# Designing a minibinder against RraB

The target is ribonuclease E inhibitor RraB from Novosphingobium umbonatum.

Target sequence: MLLNYLPTFSGSQGVIMTALDENMVMLREWIEDGLDPSQPTVIDFIHSFHNADDADGFAQAAISIGYEAIAYEPVDEEGIWEVVASCIITPTCDAVTAVEEDLEALALDFDGDSEGWHLPEV

Starting binder sequence: EMTDREKFARRVIFRMIYAARQGNKKSFLRYLELFKRNFPDVEYYQEGDYIFFRLAGKLLRVNLEKLQ

Computed backbone of the complex, before any changes:
Amino acid sequence: MLLNYLPTFSGSQGVIMTALDENMVMLREWIEDGLDPSQPTVIDFIHSFHNADDADGFAQAAISIGYEAIAYEPVDEEGIWEVVASCIITPTCDAVTAVEEDLEALALDFDGDSEGWHLPEV
Amino acid sequence: EMTDREKFARRVIFRMIYAARQGNKKSFLRYLELFKRNFPDVEYYQEGDYIFFRLAGKLLRVNLEKLQ
């Protein structure tokens, strides 16, 4: 029952959902699954774009500022393109949120969206 | 323009795509169960090695080949 008590994204009156709030919940779930939040950890940040040129532009921009970035094939036949940008950080909520926000701002230059983050599981 | 609820649903689908790409069946099934619990109104179906999700006028797909 890992996610039954997570904040819903329903239209509750007066509730403002922030990236920080979502990331606190998500990080708690990962810690319960065995993540050691005191250790540098690879985190994959997922982004979506409307076309190949914007996805490539974002990937190159992310690489230029120190991320690994991989563009993948479209997730639908109509051209939603995915780019995963990765870095190693000590995964505090503040650190994850700061990276997520930096990459989200970069993605906006290419008309892209932030789609959350994930730990690599081997 | 997608609602916040629809954006959350899309993020869960992207997590399924991520897990399936890595061949991580355990995580894929966790995200699918989360999706089914929170978005029972979103239609999905399997065709061959893909699951398709109909969300906000788009048909998103998850490639299951590495989970087989």

All structures and outcomes here are computed predictions, not assay measurements.

## Design 1

Does the Arg21Lys variant enhance predicted binding of the binder to the target?

Result: No, predicted binding is essentially unaltered.

In the binder's first helix, Arg21 lies against target Tyr72 and forms a salt bridge with target Glu82. The shorter lysine keeps the charge and the bridge but leaves Tyr72. The binder also shifts, trading some contacts for others. The starting sequence remains the reference, the best design so far and the basis for the next.

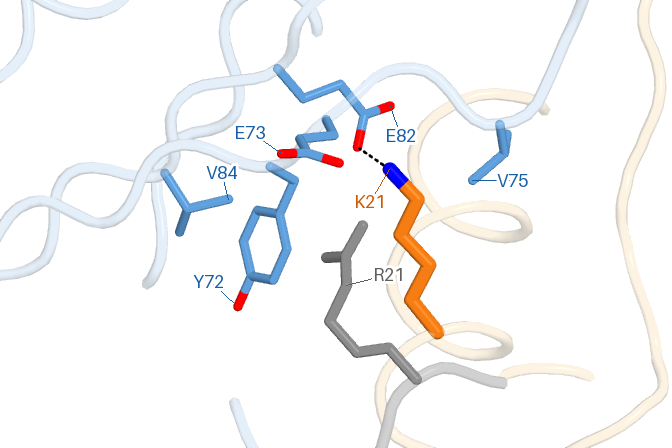
Arg21Lys near target Tyr72 and Glu82, with the old side chain gray, the new one orange and target residues blue. Only one of the repeated predictions is pictured each time, with dashes for its possible hydrogen bonds; the description keeps to bonds found in a majority of the models.

## Design 2

Is the Leu34Phe variant predicted to strengthen or weaken binding to the target?

Result: Predicted to strengthen it greatly.

Leu34, in the binder's second helix, touches target Leu3. With phenylalanine the pose shifts, and the ring rests on Val25, Met26 and Glu29 of a target helix. Binder Phe8 also gains target Met17, Glu22 and Met26, although some contacts with target Val75 and Asp113 go. The larger ring probably covers this partly hydrophobic surface better. Leu34Phe enters the reference.

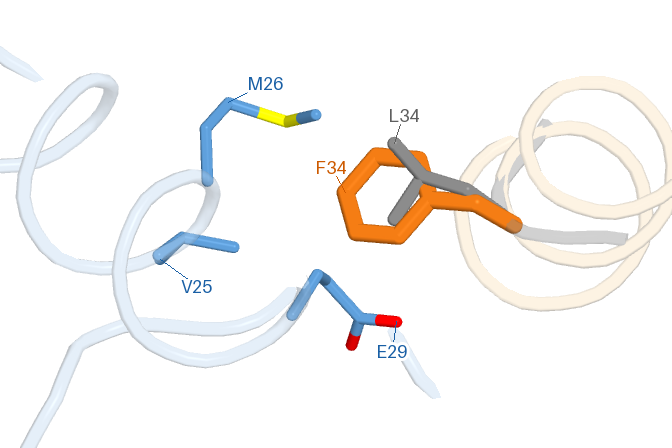
Leu34Phe beside target Val25, Met26 and Glu29, with the old binder laid onto the new pose.

## Design 3

Is predicted binding lower or higher after Ile17Val, Phe34Met and Leu60Arg?

Result: Much lower.

In the reference, binder Ile17 in the first helix grazes target Glu82, and binder Leu60 in the third strand grazes target Ile80. The variant cannot be placed reliably. Removing the Phe34 ring from the target helix is a plausible cause, but the three effects cannot be separated. The reference stands.

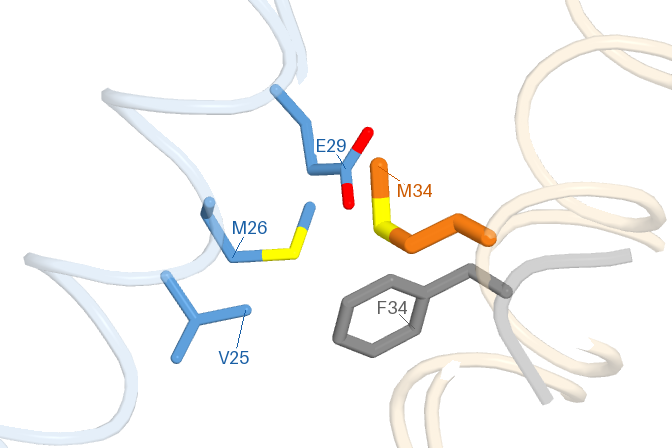
Phe34Met with target Val25, Met26 and Glu29.

## Design 4

Is the Arg5Ser variant predicted to be a poorer binder than the reference?

Result: Yes, a poorer binder.

Arg5, early in the binder's first helix, has no stable target contact in the reference, and serine only brushes target Phe9. Serine's lower helix propensity might matter, but the contacts do not explain the loss. Arg5 stays.

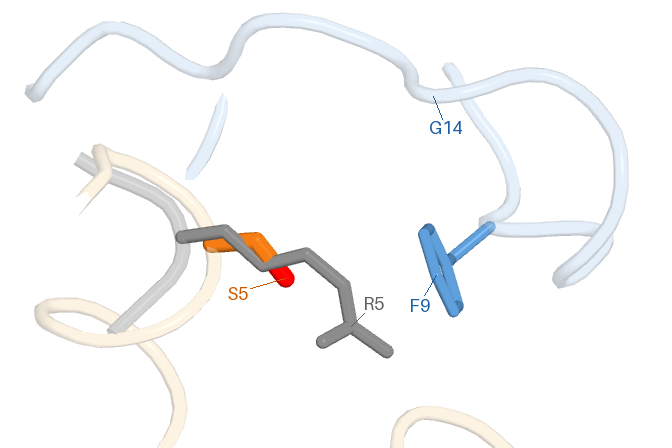
Arg5Ser near target Phe9 and Gly14.

## Design 5

Is Phe39Trp harmful or helpful to predicted binding?

Result: Neither, apparently.

Position 39 lies in a binder loop, where neither ring makes lasting contact with the target. The added bulk seems to have nothing to engage, and the reference keeps Phe39.

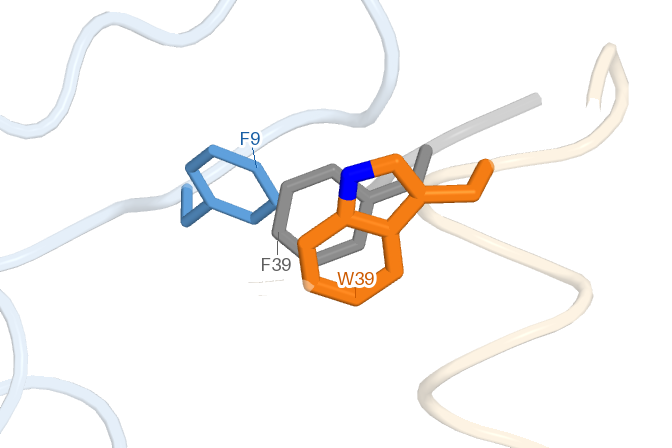
Phe39Trp with target Phe9.

## Design 6

Does the variant with Arg11Asn, Asn38Leu and Tyr50Met enhance predicted binding?

Result: No, it sharply reduces predicted binding.

Arg11, in the binder's first helix, bridges to target Glu22 and lies against target Glu115 and Gly116. Binder Asn38, in the second helix, touches target Phe9, while binder Tyr50, in the second strand, has no steady partner. No dependable pose emerges for the variant. Losing a positive charge among acidic residues is a likely contributor, though it is not tested alone. All three substitutions are dropped.

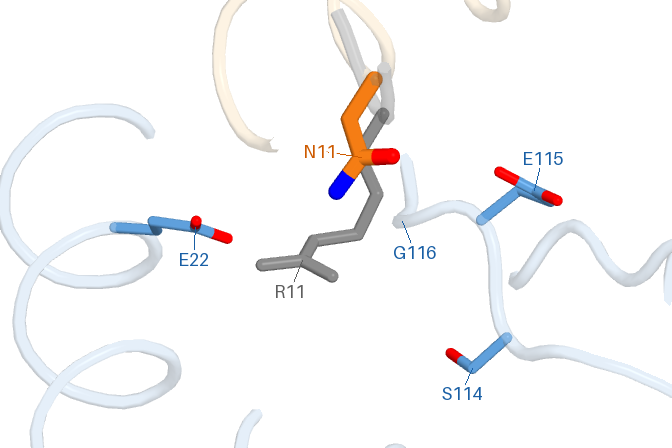
Arg11Asn among target Glu22, Glu115 and Gly116.

## Design 7

Is the Arg5Met variant predicted to strengthen or weaken binding?

Result: Predicted to weaken it.

Methionine lightly touches target Phe9 and Ser12, where binder Arg5 holds no regular contact. Since methionine suits helices, helix propensity cannot explain both this loss and the one with serine. Both remove a positive charge, so longer-range attraction to this acidic target may be involved. Arg5 again stays.

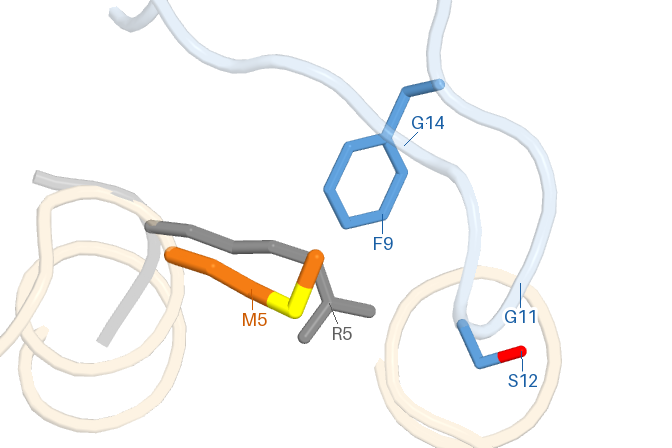
Arg5Met near target Phe9 and Ser12.

## Design 8

Is predicted binding lower or higher after Arg30Trp?

Result: Far lower.

Arg30, in the binder's second helix, forms a salt bridge with target Asp33. Tryptophan hydrogen-bonds to that aspartate and adds packing against target Met26, Glu29 and Trp30. Elsewhere, binder Phe14 leaves target Glu82, and binder Gln22 loses its hydrogen bond to target Tyr72. The extra packing apparently cannot make up for the charge pair and these other losses. The reference keeps Arg30.

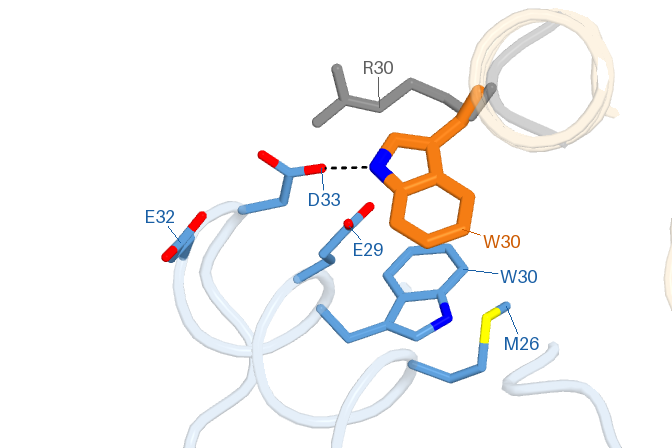
Arg30Trp beside target Met26, Glu29, Trp30 and Asp33.

## Design 9

Is the Phe39Asn variant predicted to be a poorer binder than the reference?

Result: No, a roughly equivalent binder.

Asparagine, like both rings tried in this loop, makes no steady target contact. The pose does shift: binder Arg10 regains target Asp113, and binder Phe14 and Ile17 regain target Val75, while binder Phe8 leaves target Met17, Glu22 and Met26. These exchanges may cancel out. The reference is unchanged.

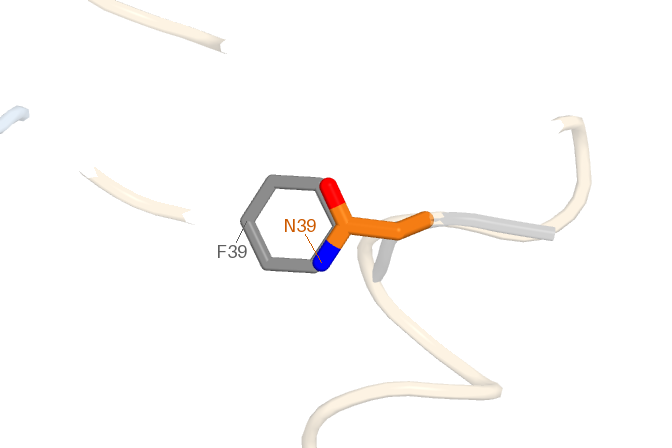
Phe39Asn, with the old binder laid onto the new pose and no target residue close enough to draw.

## Design 10

Is the combination of Phe8Tyr, Tyr18Pro and Leu60Tyr harmful or helpful to predicted binding?

Result: Harmful, apparently.

Tyr18, in the binder's first helix, hydrogen-bonds to target Asp44 and nestles among target Ile46, Tyr72, Val84 and His118. Proline keeps only Ile46 and His118 and may distort the helix. Binder Tyr8 retains target Met17 and Glu22 but loses Phe9 and Met26, while binder Tyr60 skims target Val75, Asp76 and Ile80. Proline is the natural suspect, but three substitutions and a shifted pose leave the cause open. None is kept.

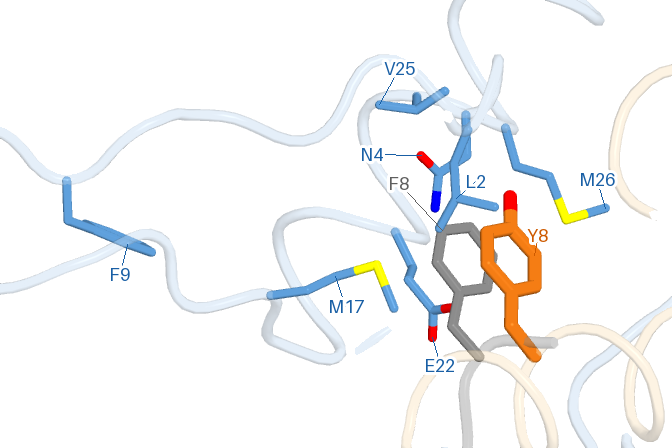
Phe8Tyr among target Phe9, Met17, Glu22 and Met26.

## Design 11

Does the Asn63Lys variant enhance predicted binding?

Result: No, it reduces predicted binding.

Neither side chain at this position in the binder's third strand engages the target consistently. Binder Ser27 gains a hydrogen bond to target Glu121, so the contacts leave the decline unexplained. Added positive charge is evidently no guarantee, even against an acidic target. Asn63 stays.

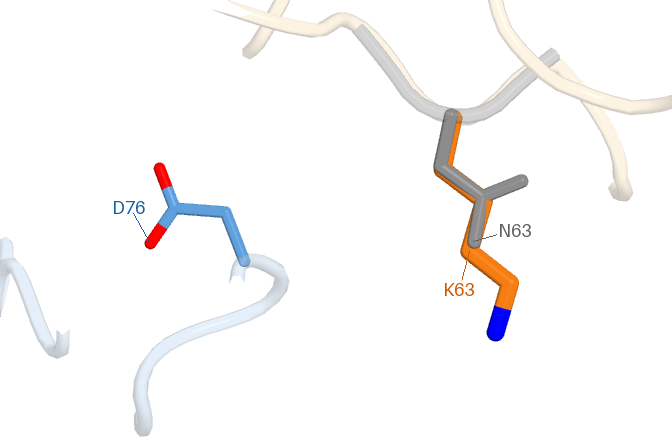
Asn63Lys with target Asp76.

## Design 12

Are Arg11Leu, Arg15Gln and Lys26Glu together predicted to strengthen or weaken binding?

Result: Predicted to weaken it severely.

In the reference, both arginines reach from the first helix to pair with target Glu22. Binder Arg15 also touches target Met26 and Gly116 and hydrogen-bonds to the backbone of target Trp117. Binder Lys26, in the second helix, just reaches target Asp33. The variant has no trustworthy pose. Each substitution removes positive charge near an acidic residue, which probably hurts, though their shares are unknown. The reference stands.

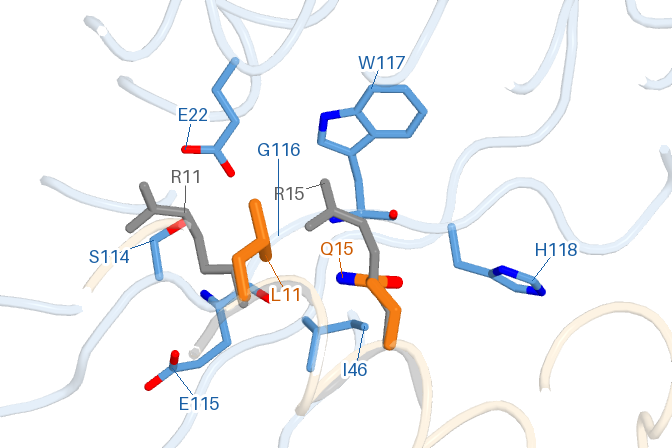
Arg15Gln and Arg11Leu near target Glu22, Gly116 and Trp117, with the variant laid onto the earlier pose.

## Design 13

Is predicted binding lower or higher after Phe28Tyr?

Result: Higher.

Position 28, in the binder's second helix, has no persistent target contact with or without the hydroxyl. Binder Arg61, however, gains a hydrogen bond to the backbone of target Val75. The benefit may be indirect, perhaps through a small adjustment of the binder's fold. Phe28Tyr joins Leu34Phe in the reference.

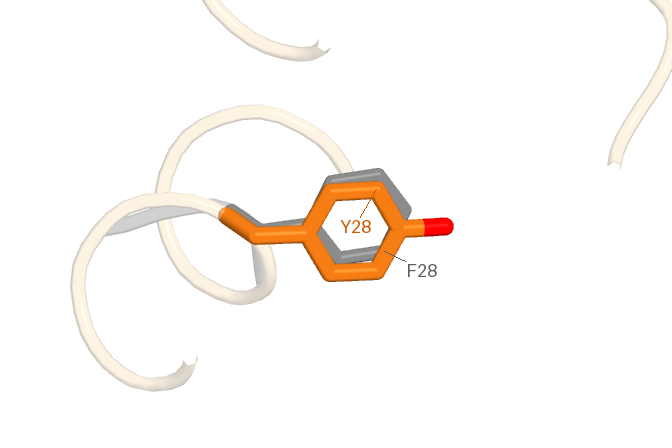
Phe28Tyr, with no target residue near enough to show.

## Design 14

Is the Arg21Lys variant of this reference predicted to be a poorer binder?

Result: No, it is predicted to be a better binder.

As before, lysine keeps the bridge to target Glu82 and gives up target Tyr72. Binder Phe14 loses target Glu82, and binder Arg61 loses its new hydrogen bond, so the contacts do not account for the gain. A substitution that is neutral in one background can help in another. Arg21Lys is carried forward.

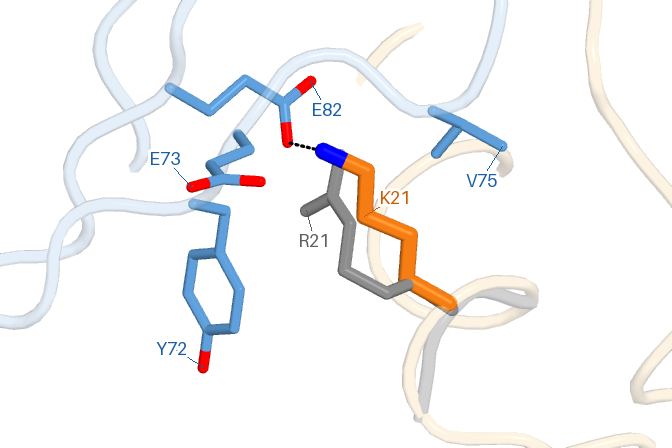
Arg21Lys beside target Tyr72, Val75 and Glu82.

## Design 15

Is Phe14Arg harmful or helpful to predicted binding?

Result: Very harmful, apparently.

Phe14, in the binder's first helix, rests against target Ser48, Ile80 and Glu115. With arginine, the complex cannot be modelled with confidence. Despite the nearby acidic residues, this spot seems to prefer a flat, nonpolar ring to a flexible, charged chain. Phe14 stays.

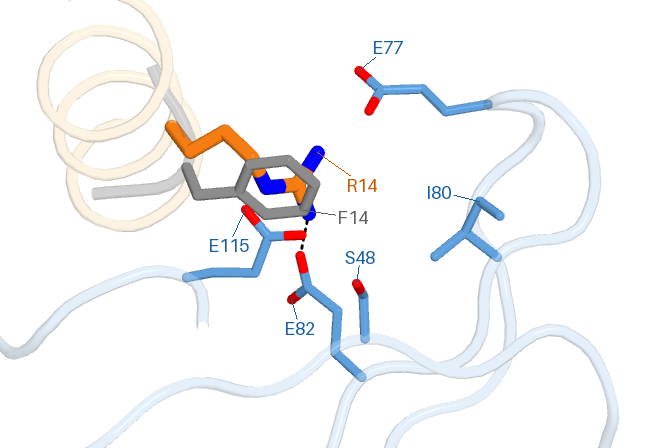
Phe14Arg among target Ser48, Ile80, Glu82 and Glu115.

## Design 16

Does the variant with Glu1Pro, Asn24Asp and Leu59Glu enhance predicted binding?

Result: Yes, it enhances predicted binding.

The binder's first residue has no steady target contact in either form, and its loop residue 24 grazes target His118 both before and after. In the binder's third strand, Glu59 brushes target Glu78, where leucine has no regular partner. Binder Phe14 also regains target Glu82. These small changes neither clearly explain the gain nor single out a substitution. All three enter the reference.

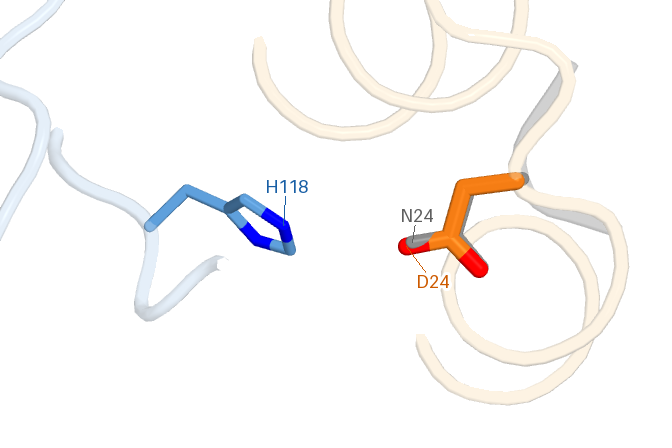
Asn24Asp beside target His118.

## What the predictions favor

Design 16 is the best overall and is predicted to bind far better than the start, with a confidently modelled interface. It carries Glu1Pro, Arg21Lys, Asn24Asp, Phe28Tyr, Leu34Phe and Leu59Glu.

Final binder sequence: PMTDREKFARRVIFRMIYAAKQGDKKSYLRYLEFFKRNFPDVEYYQEGDYIFFRLAGKELRVNLEKLQ

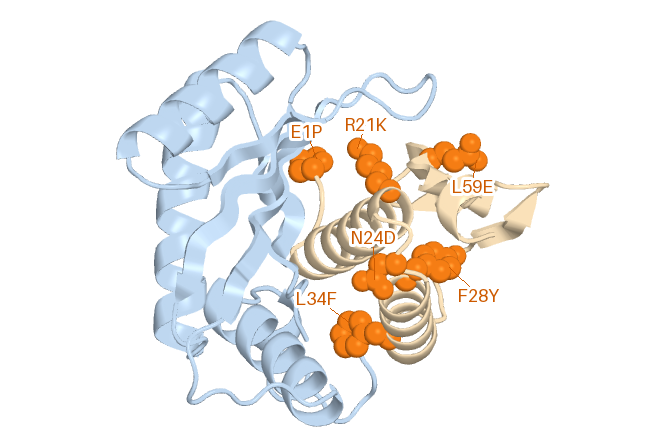
The final complex, with the target pale blue, the binder pale orange and side chains that differ from the start as orange spheres.

The predictions favor two binder helices presenting aromatic rings among positive charges. Binder Phe34, the clearest single gain, joins Phe8 over target Val25 and Met26. Binder Phe14 and Tyr18 cover the target's strands, with Tyr18 hydrogen-bonding to target Asp44, and binder Tyr31 does the same with target His118.

They also favor basic side chains with specific partners: binder Arg10, Arg11, Lys21, Arg30 and Arg37 pair with target Glu115, Glu22, Glu82, Asp33 and Glu29, respectively. Binder Arg15 holds the backbone of target Trp117, and binder Arg5 ends up against target Phe9. Several of these roles rest on modelled contacts without a test of their own. Outside the interface, binder position 28 prefers tyrosine to phenylalanine, and position 39 is tolerant.

The predictions disfavor removing the charge at binder position 5 or 30, replacing Phe14 with arginine, and placing lysine at 63. On the weaker evidence of combined substitutions, they also argue against proline at 18 and against giving up Arg11, Arg15 or the ring at 34.